Reshaping a minibinder against the TATA-box-binding protein of Perkinsus

We begin with a 73-residue minibinder, rich in glutamate toward its C-terminus, that has no settled way of sitting on its target. That target is the TATA-box-binding protein of Perkinsus, or possibly one domain of it.

The target sequence: MAAMATVEALLSNSLLTGSPTDSSLAVTSEDIFCQNVLAHANLNTTFDLSQIVKGFRNAEYDPSKFPCVRIRYWRPQCTIAVFRSGKIQATGAASPEDARLAMHRTAARLKARLSCERVKFSDFTCDNILATYDLGSTMNLLGLSRAPAFAKVVAYEPSRYPAVVLRDPGRGVTVDVFSTGRVSMKGKGSIENLCDALNDMLPHILEYRCESLI

The starting binder: MRERILKFLEEEVPNPPKYPSPENMAKLYELFGGDTPENREKARELWPVWVRGPSPKNASEYLEEVEEEEEEQ

This is the structural model for those sequences.
């Protein structure tokens, strides 16, 4: 069956996608593992927050502390804040897709429980993404910290933090490289923005892969 | 199902390690109704919920969501 051969080719390509003929380690959104997402969207109508909190099992509302109802989901894990204006925010999701699913679930439950057909989901935006990537090899962090390509954007103080920190101020992305080859990334916007930042750095990072254990 | 799972967690895993043992996972699969892909997923989802808040509140909320989804099906 052609699907089995295609699957093997797709797995190869997913590890190399972005630019199929350039670097064997070009990174796409499918290669990055999101750990935490802050996102927002709009439900395009206003709400009586007290009405919401009465109808949801895992909801809390304390207007003396926060101007929103907070609804906690576990499957998948995410907390949704609902504001009177119809704005919603997601926190604590393990992926943008989880955040989007929790937001859609909330919109549907609000529409049904409040009999509010005006509820319409729009304007989903990931405000901050914490994600990881595996380089697949150990790294010479001392060498990386001295790399000319990163001279103006690198920080490395291993007694305080065991990673080389590389900044991309133009994209608002920070990349932490660990000796194990684990990479942590944080930034606004989208997973694509993180990928773009990492891909600009990656050819220079990979010069410092350890091919020996010393 | 919920009551048995909470009892197991409270009595047998009061101080959970970040990563569960195979024995703990096998017990959770059994308590969810057997070793199936669906129940393996539920167990993998539940473990960090228990680790994060080792009181029964968080795990009980997770299990209530599972029950609600199954009732809607």
């Amino acid at each position: 069956m052609a699907a089995m051969a295609t699957v093997e080719a797709l797995l190869s390509n997913s590890l190399l996608t972005g630019s199929p003929t350039d670097s064997s380690l070009a990174v796409t959104s499918e290669d990055i593992f999101c750990q935490n997402v802050l996102a927002h969207a709009n439900l395009n109508t206003t709400f009586d927050l007290s009405q919401i909190v009465k109808g949801f099992r895992n909801a809390e509302y304390d207007p003396s502390k926060f101007p929103c109802v907070r609804i906690r989901y576990w499957r998948p894990q995410c907390t949704i804040a609902v504001f009177r204006s119809g704005k919603i925010q997601a926190t604590g999701a393990a992926s943008p897709e989880d955040a989007r699913l929790a937001m859609h679930r909330t919109a549907a439950r609000l529409k049904a429980r409040l009999s509010c057909e005006r509820v319409k989901f729009s304007d989903f935006t990931c405000d901050n993404i914490l994600a990881t990537y595996d380089l697949g090899s150990t790294m010479n962090l001392l060498g990386l910290s001295r790399a000319p390509a990163f001279a103006k954007v690198v920080a490395y103080e291993p007694s305080r933090y065991p990673a080389v920190v590389l900044r991309d101020p133009g994209r608002g992305v920070t990349v932490d490289v660990f000796s194990t080859g684990r990479v942590s990334m944080k930034g606004k916007g989208s997973i694509e923005n993180l990928c773009d930042a990492l891909n600009d750095m990656l050819p220079h990072i990979l010069e410092y892969r350890c091919e020996s254990l010393i | 199902m919920r009551e048995r799972i909470l009892k197991f967690l409270e009595e047998e895993v009061p101080n959970p390690p970040k990563y569960p043992s195979p024995e703990n996972m096998a017990k959770l699969y059994e308590l969810f109704g057997g070793d199936t892909p669906e129940n393996r997923e539920k167990a993998r989802e539940l473990w960090p919920v228990w680790v994060r808040g080792p009181s029964p509140k968080n795990a009980s909320e997770y299990l209530e969501e599972v029950e609600e989804e199954e009732e809607e099906q």

Every structure and ranking here is a computed prediction, and none has been checked by experiment. Each design makes two substitutions in the incumbent, the best binder so far, and is compared with it.

1. We change the binder's E to K at position 41 and E to Y at position 64, and the design ranks worse. Helix 3 trades a negative charge for a positive one, and helix 4 gains an aromatic ring. Neither version docks reliably, so contacts cannot explain the drop. The start remains the incumbent.

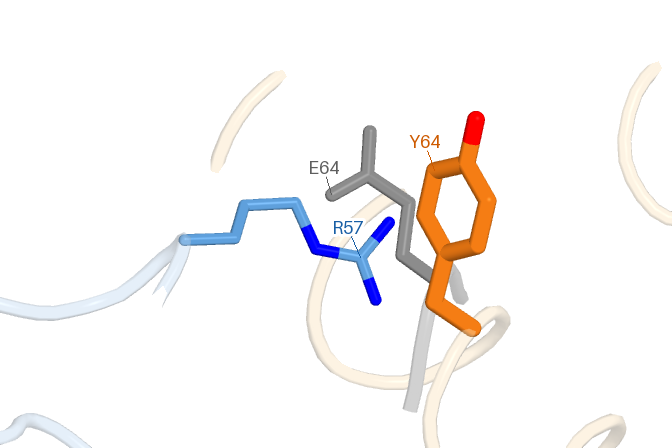
E to Y at binder position 64 near target R57, with the old side chain in gray, the new one in orange and target residues in blue. The close-ups each come from a single predicted structure, whose polar contacts are dashed; a bond that most other predictions lack is treated as absent in the text.

2. With R to W at position 52 and E to Q at position 68, the binder ranks worse. These remove a positive charge from helix 3 and a negative one from helix 4. The placement stays uncertain, leaving no interface to interpret, and we keep the start.

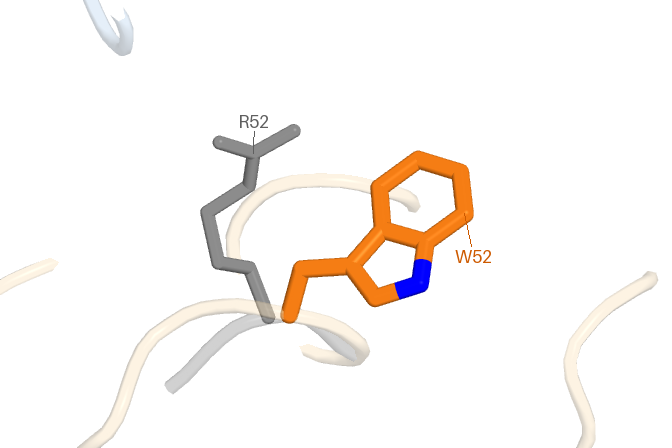
R to W at binder position 52, with the old binder overlaid on the new pose and no target residue near enough to draw.

3. Next come V to A at position 66 and E to F at position 69, which rank worse. Both lie in helix 4, where one side chain shrinks and the other turns aromatic. Again there are no dependable contacts to tell us why, and neither is kept.

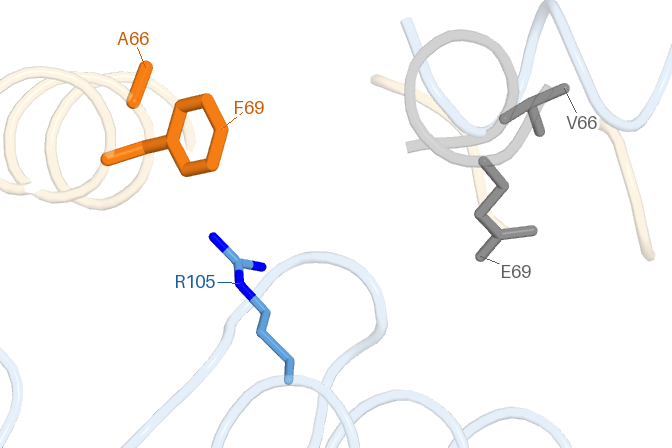
E to F at binder position 69 and V to A at position 66, with target R105 and the old binder overlaid on the new pose.

4. This design carries E to Q at position 45 and E to V at position 61, and it ranks worse. Helices 3 and 4 each give up an acid, yet no definite binding mode emerges. The cause stays unclear, and the start stands.

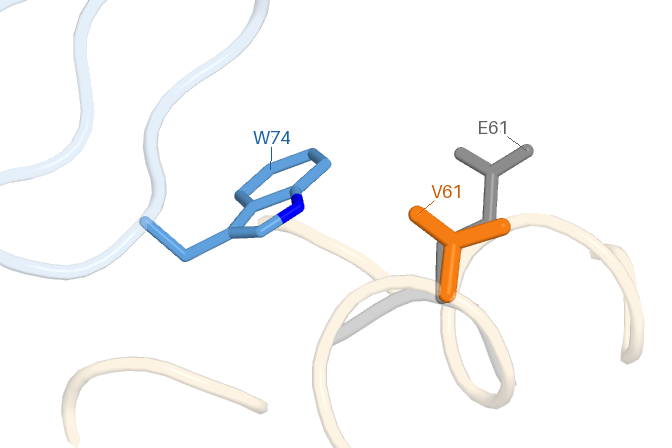
E to V at binder position 61 near target W74, with the old binder overlaid on the new pose.

5. Now take V to I at position 49 and Y to F at position 62. The result ranks better, and the model settles on a pose. The binder's I49, in helix 3, rests against target W74, while F62, in helix 4, touches target W74 and R75. An extra methylene and the loss of a hydroxyl plausibly make a more welcoming nonpolar surface for that loop's tryptophan, though we cannot divide the credit. This becomes the incumbent.

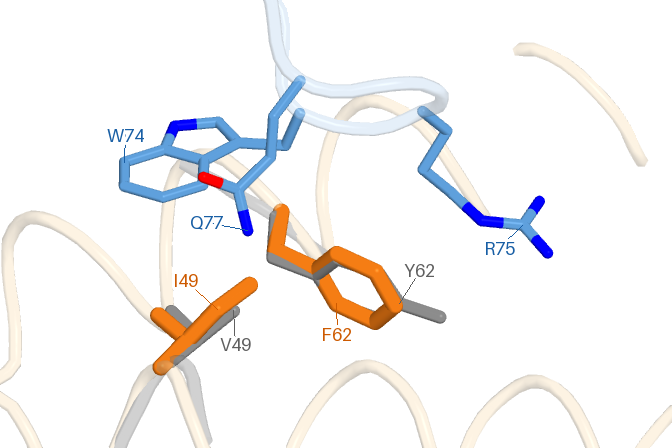
Y to F at binder position 62 and V to I at position 49, with target W74, R75 and Q77 and the old binder overlaid on the new pose.

6. The pairing of S to D at position 60 with E to Y at position 64 ranks far worse, and the pose dissolves. In the incumbent's helix 4, S60 has no lasting contact, but E64 lies against target R57 and forms a salt bridge with it. Losing that charge pair could matter, although the new aspartate may also contribute. Both are discarded.

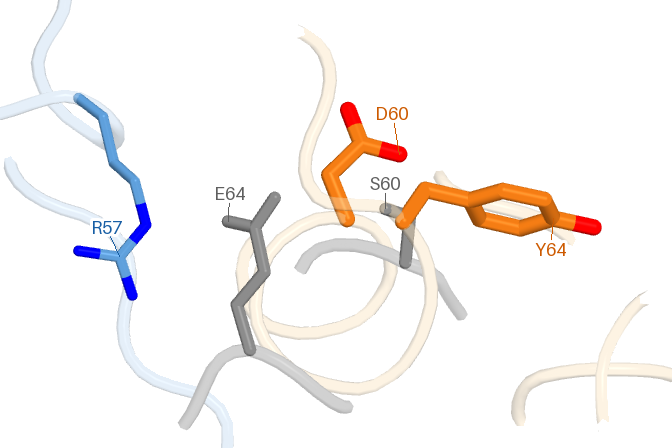
E to Y at binder position 64 and S to D at position 60 near target R57, with the variant overlaid on the earlier pose.

7. Changing F to T at position 62 and V to D at position 66 gives a design that ranks far worse and no longer docks reliably. On helix 4, F62 had covered target W74 and R75, and V66 had leaned on R75. Small polar replacements probably strip away useful packing. An aspartate might seem a natural partner for arginine, but arginine also offers a long hydrocarbon stem. The incumbent stays.

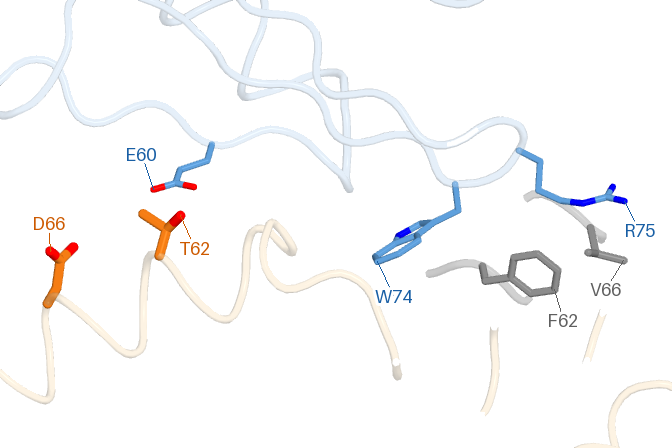
F to T at binder position 62 and V to D at position 66, with target E60, W74 and R75 and the variant overlaid on the earlier pose.

8. Here we have P to M at position 14 and K to I at position 57, and the binder ranks far worse, with no stable placement. Its P14 is a loop residue without persistent target contact, and its K57, in helix 4, sits near the like charge of target R72. Removing that repulsion should help, so the contacts do not explain this result. Perhaps the binder's own fold is disturbed. We keep neither change.

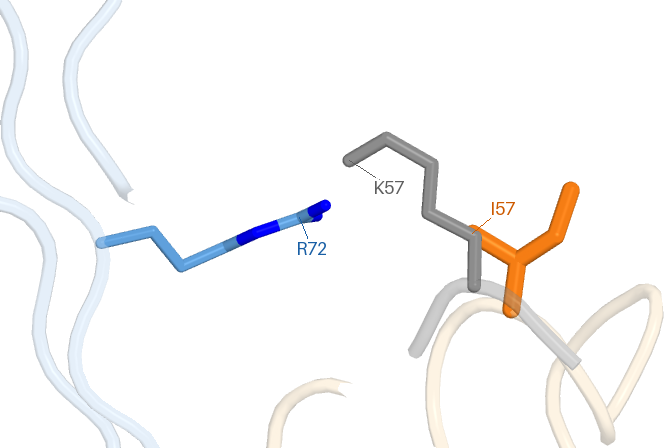
K to I at binder position 57 near target R72, with the variant overlaid on the earlier pose.

9. With V to L at position 66 and E to W at position 68, both in helix 4, the design ranks far better. L66 meets target R75 as the valine did, with a longer side chain. Position 68 gives up salt bridges to target R57 and R105, and the tryptophan instead lies against F56, R57 and R109. Elsewhere, binder E61 gains a backbone hydrogen bond to target N58 and contact with W74, and binder E67 pairs with target R57, while binder E65 loses its bridge to R105. Broader packing seems to outweigh the lost charge pairs. Both substitutions enter the new incumbent.

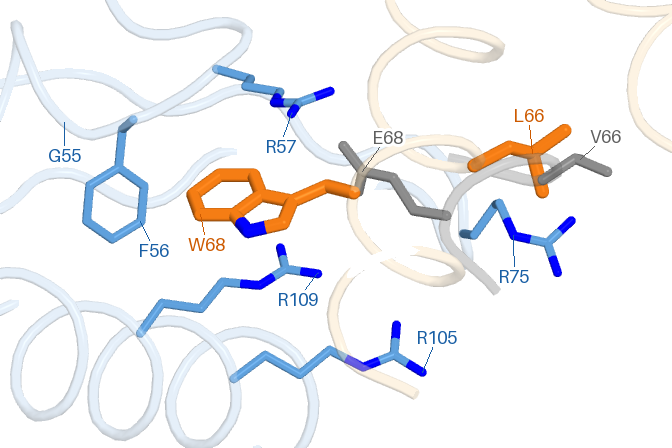
E to W at binder position 68 and V to L at position 66, with target G55, F56, R57, R75, R105 and R109.

10. We turn to R to I at position 52 and E to F at position 65, which rank far worse and leave the docking uncertain. The binder's R52, in helix 3, had hydrogen-bonded to target Q77. Its E65, in helix 4, had nestled against target Y73, W74 and R75, hydrogen-bonding to the backbone of W74 and R75. Neither new side chain can make such bonds, so a polar anchor has probably gone. The incumbent is unchanged.

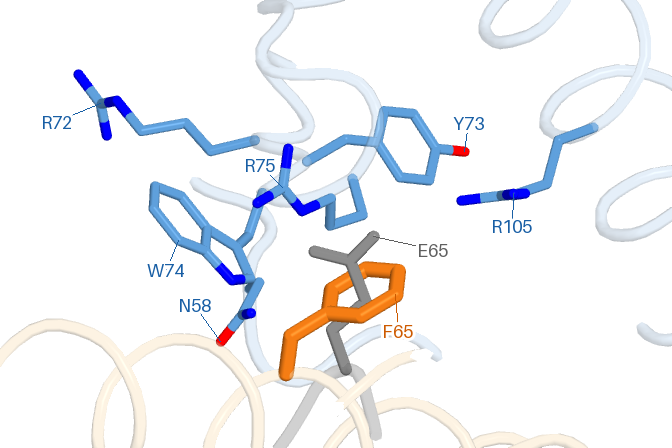
E to F at binder position 65, with target N58, R72, Y73, W74, R75 and R105.

11. A design with E to Y at position 64 and W to L at position 68 ranks better. Along helix 4, Y64 trades the salt bridge with target R57 for a hydrogen bond to its backbone, keeps touching R57 and N58, and reaches F56. L68 leaves target F56 and R57 and sits against R109 and R113. Binder E71 switches its salt bridge from R57 to R113, and binder E61 loses its backbone bond to target N58 and its packing with W74. The same tyrosine appeared in designs 1 and 6, which ranked worse, so its value seems to depend on context. Here it may fill space that the tryptophan vacates. This is our new incumbent.

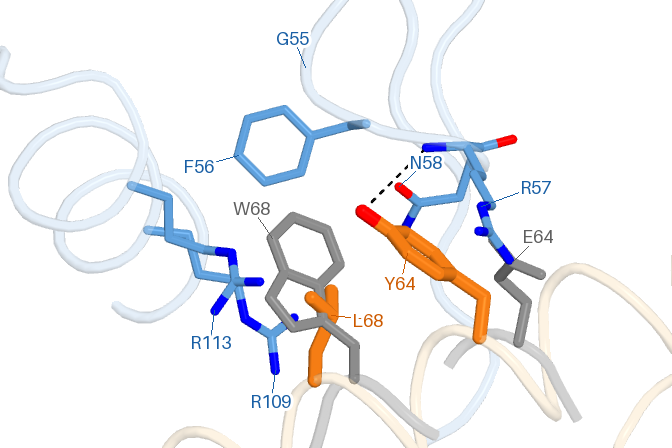
E to Y at binder position 64 and W to L at position 68, with target G55, F56, R57, N58, R109 and R113.

12. Substituting S to D at position 60 and E to L at position 70 ranks far worse, and the model can no longer place the binder with assurance. Neither of these helix 4 residues had a regular partner on the target, so lost contacts offer no explanation. We hold on to the incumbent.

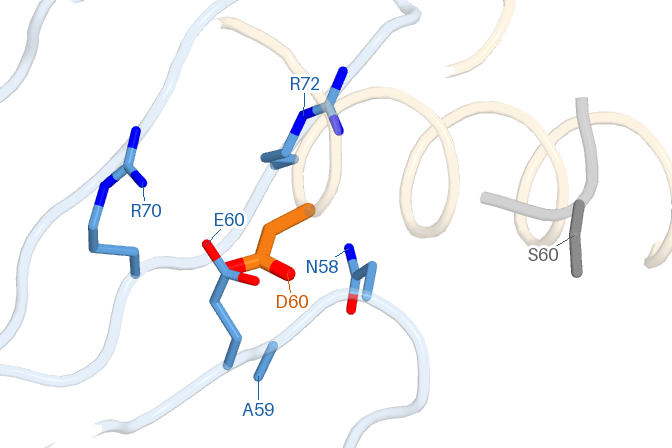
S to D at binder position 60, with target N58, A59, E60, R70 and R72 and the variant overlaid on the earlier pose.

13. With S to N at position 55 and S to D at position 60, the design ranks about level. Binder position 55, in a loop, remains without lasting contact. D60 now touches target R57 and forms a salt bridge, with no evident net benefit. Since the aspartate is tolerated here, suspicion in design 12 shifts toward the leucine at position 70, or that combination. The incumbent keeps its place.

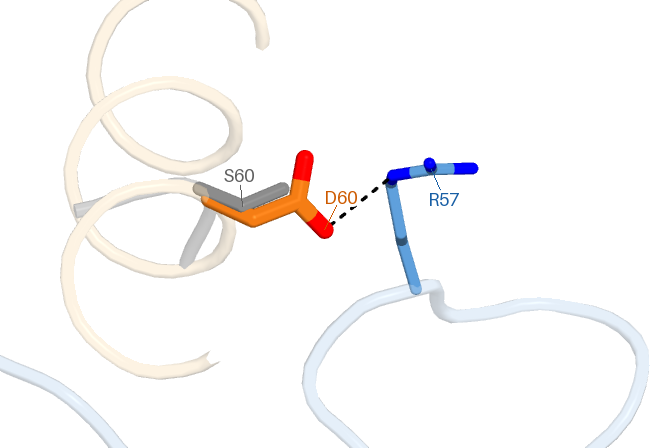
S to D at binder position 60 beside target R57.

14. The combination of E to K at position 41 and L to V at position 66 ranks far worse. Position 41, in helix 3, stays clear of steady contact, and V66 still touches target R75. But binder E61, Y64 and L68 lose their packing against target R72, F56 and R113, respectively. The shorter valine may seat helix 4 less well, or the added positive charge may be unwelcome near so many arginines. Both are dropped.

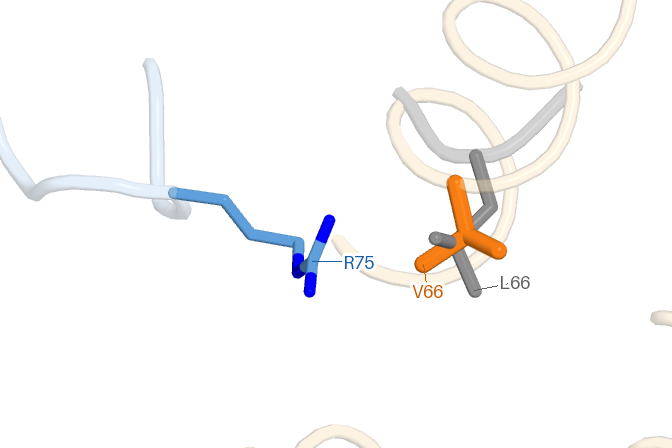
L to V at binder position 66 beside target R75.

15. Here N to V at position 58 comes with L to D at position 68, and the design ranks far worse. In helix 4, V58 still touches target W74 but lacks the asparagine's hydrogen bond to R72. D68 exchanges packing against target R109 and R113 for salt bridges with R57 and R113. Binder E61 and Y64 also lose their packing with target R72 and F56, while binder R2 moves away from the like charge of R57. Apparently the electrostatic gains do not repay the lost fit and hydrogen bond. The incumbent stands.

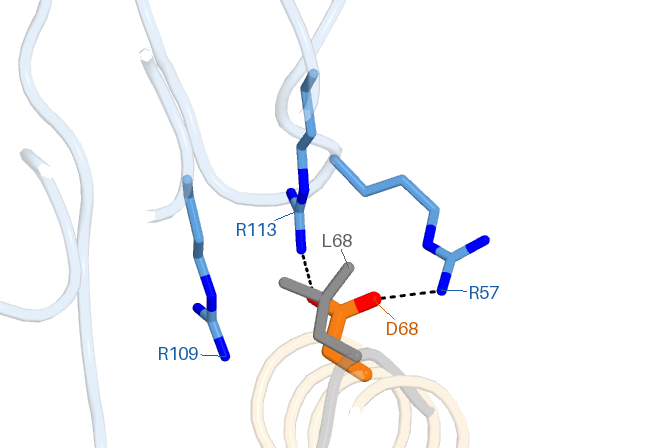
L to D at binder position 68, with target R57, R109 and R113.

The best overall is design 11, which ranks far better than the start and has a confidently predicted interface. It differs from the start by carrying I49, F62, Y64, L66 and L68.

Its sequence: MRERILKFLEEEVPNPPKYPSPENMAKLYELFGGDTPENREKARELWPIWVRGPSPKNASEFLYELELEEEEQ

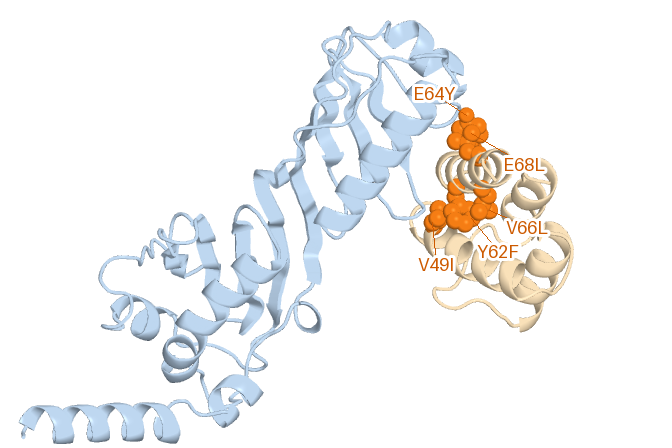
The final complex, with the target in pale blue, the binder in pale orange and the side chains that differ from the start as orange spheres.

So what does this target want? The predictions favor one helix, here helix 4, laid across an arginine-rich surface and supported by helix 3. They favor nonpolar side chains at binder positions 49, 62 and 66, around target W74 and R75. They also favor an aromatic near target F56 and R57, best supplied here by Y64, together with a leucine at position 68 against target R109 and R113.

Around that packing, the best model keeps precise polar partners. Binder E65 bonds to the backbone of target W74 and R75, and binder N58 and E61 engage target R72. Binder E45 and E69 pair with target R75, while binder E71 and E72 pair with target R113 and R109, respectively.

The predictions argue against shrinking the side chains at positions 62, 66 and 68 or making them polar, and against hydrophobic replacements for the hydrogen-bonding residues at 52, 58 and 65. Because substitutions came in pairs, each individual preference is an inference. The broader lesson is that this positively charged site is predicted to reward close packing and well-placed hydrogen bonds more dependably than another acid.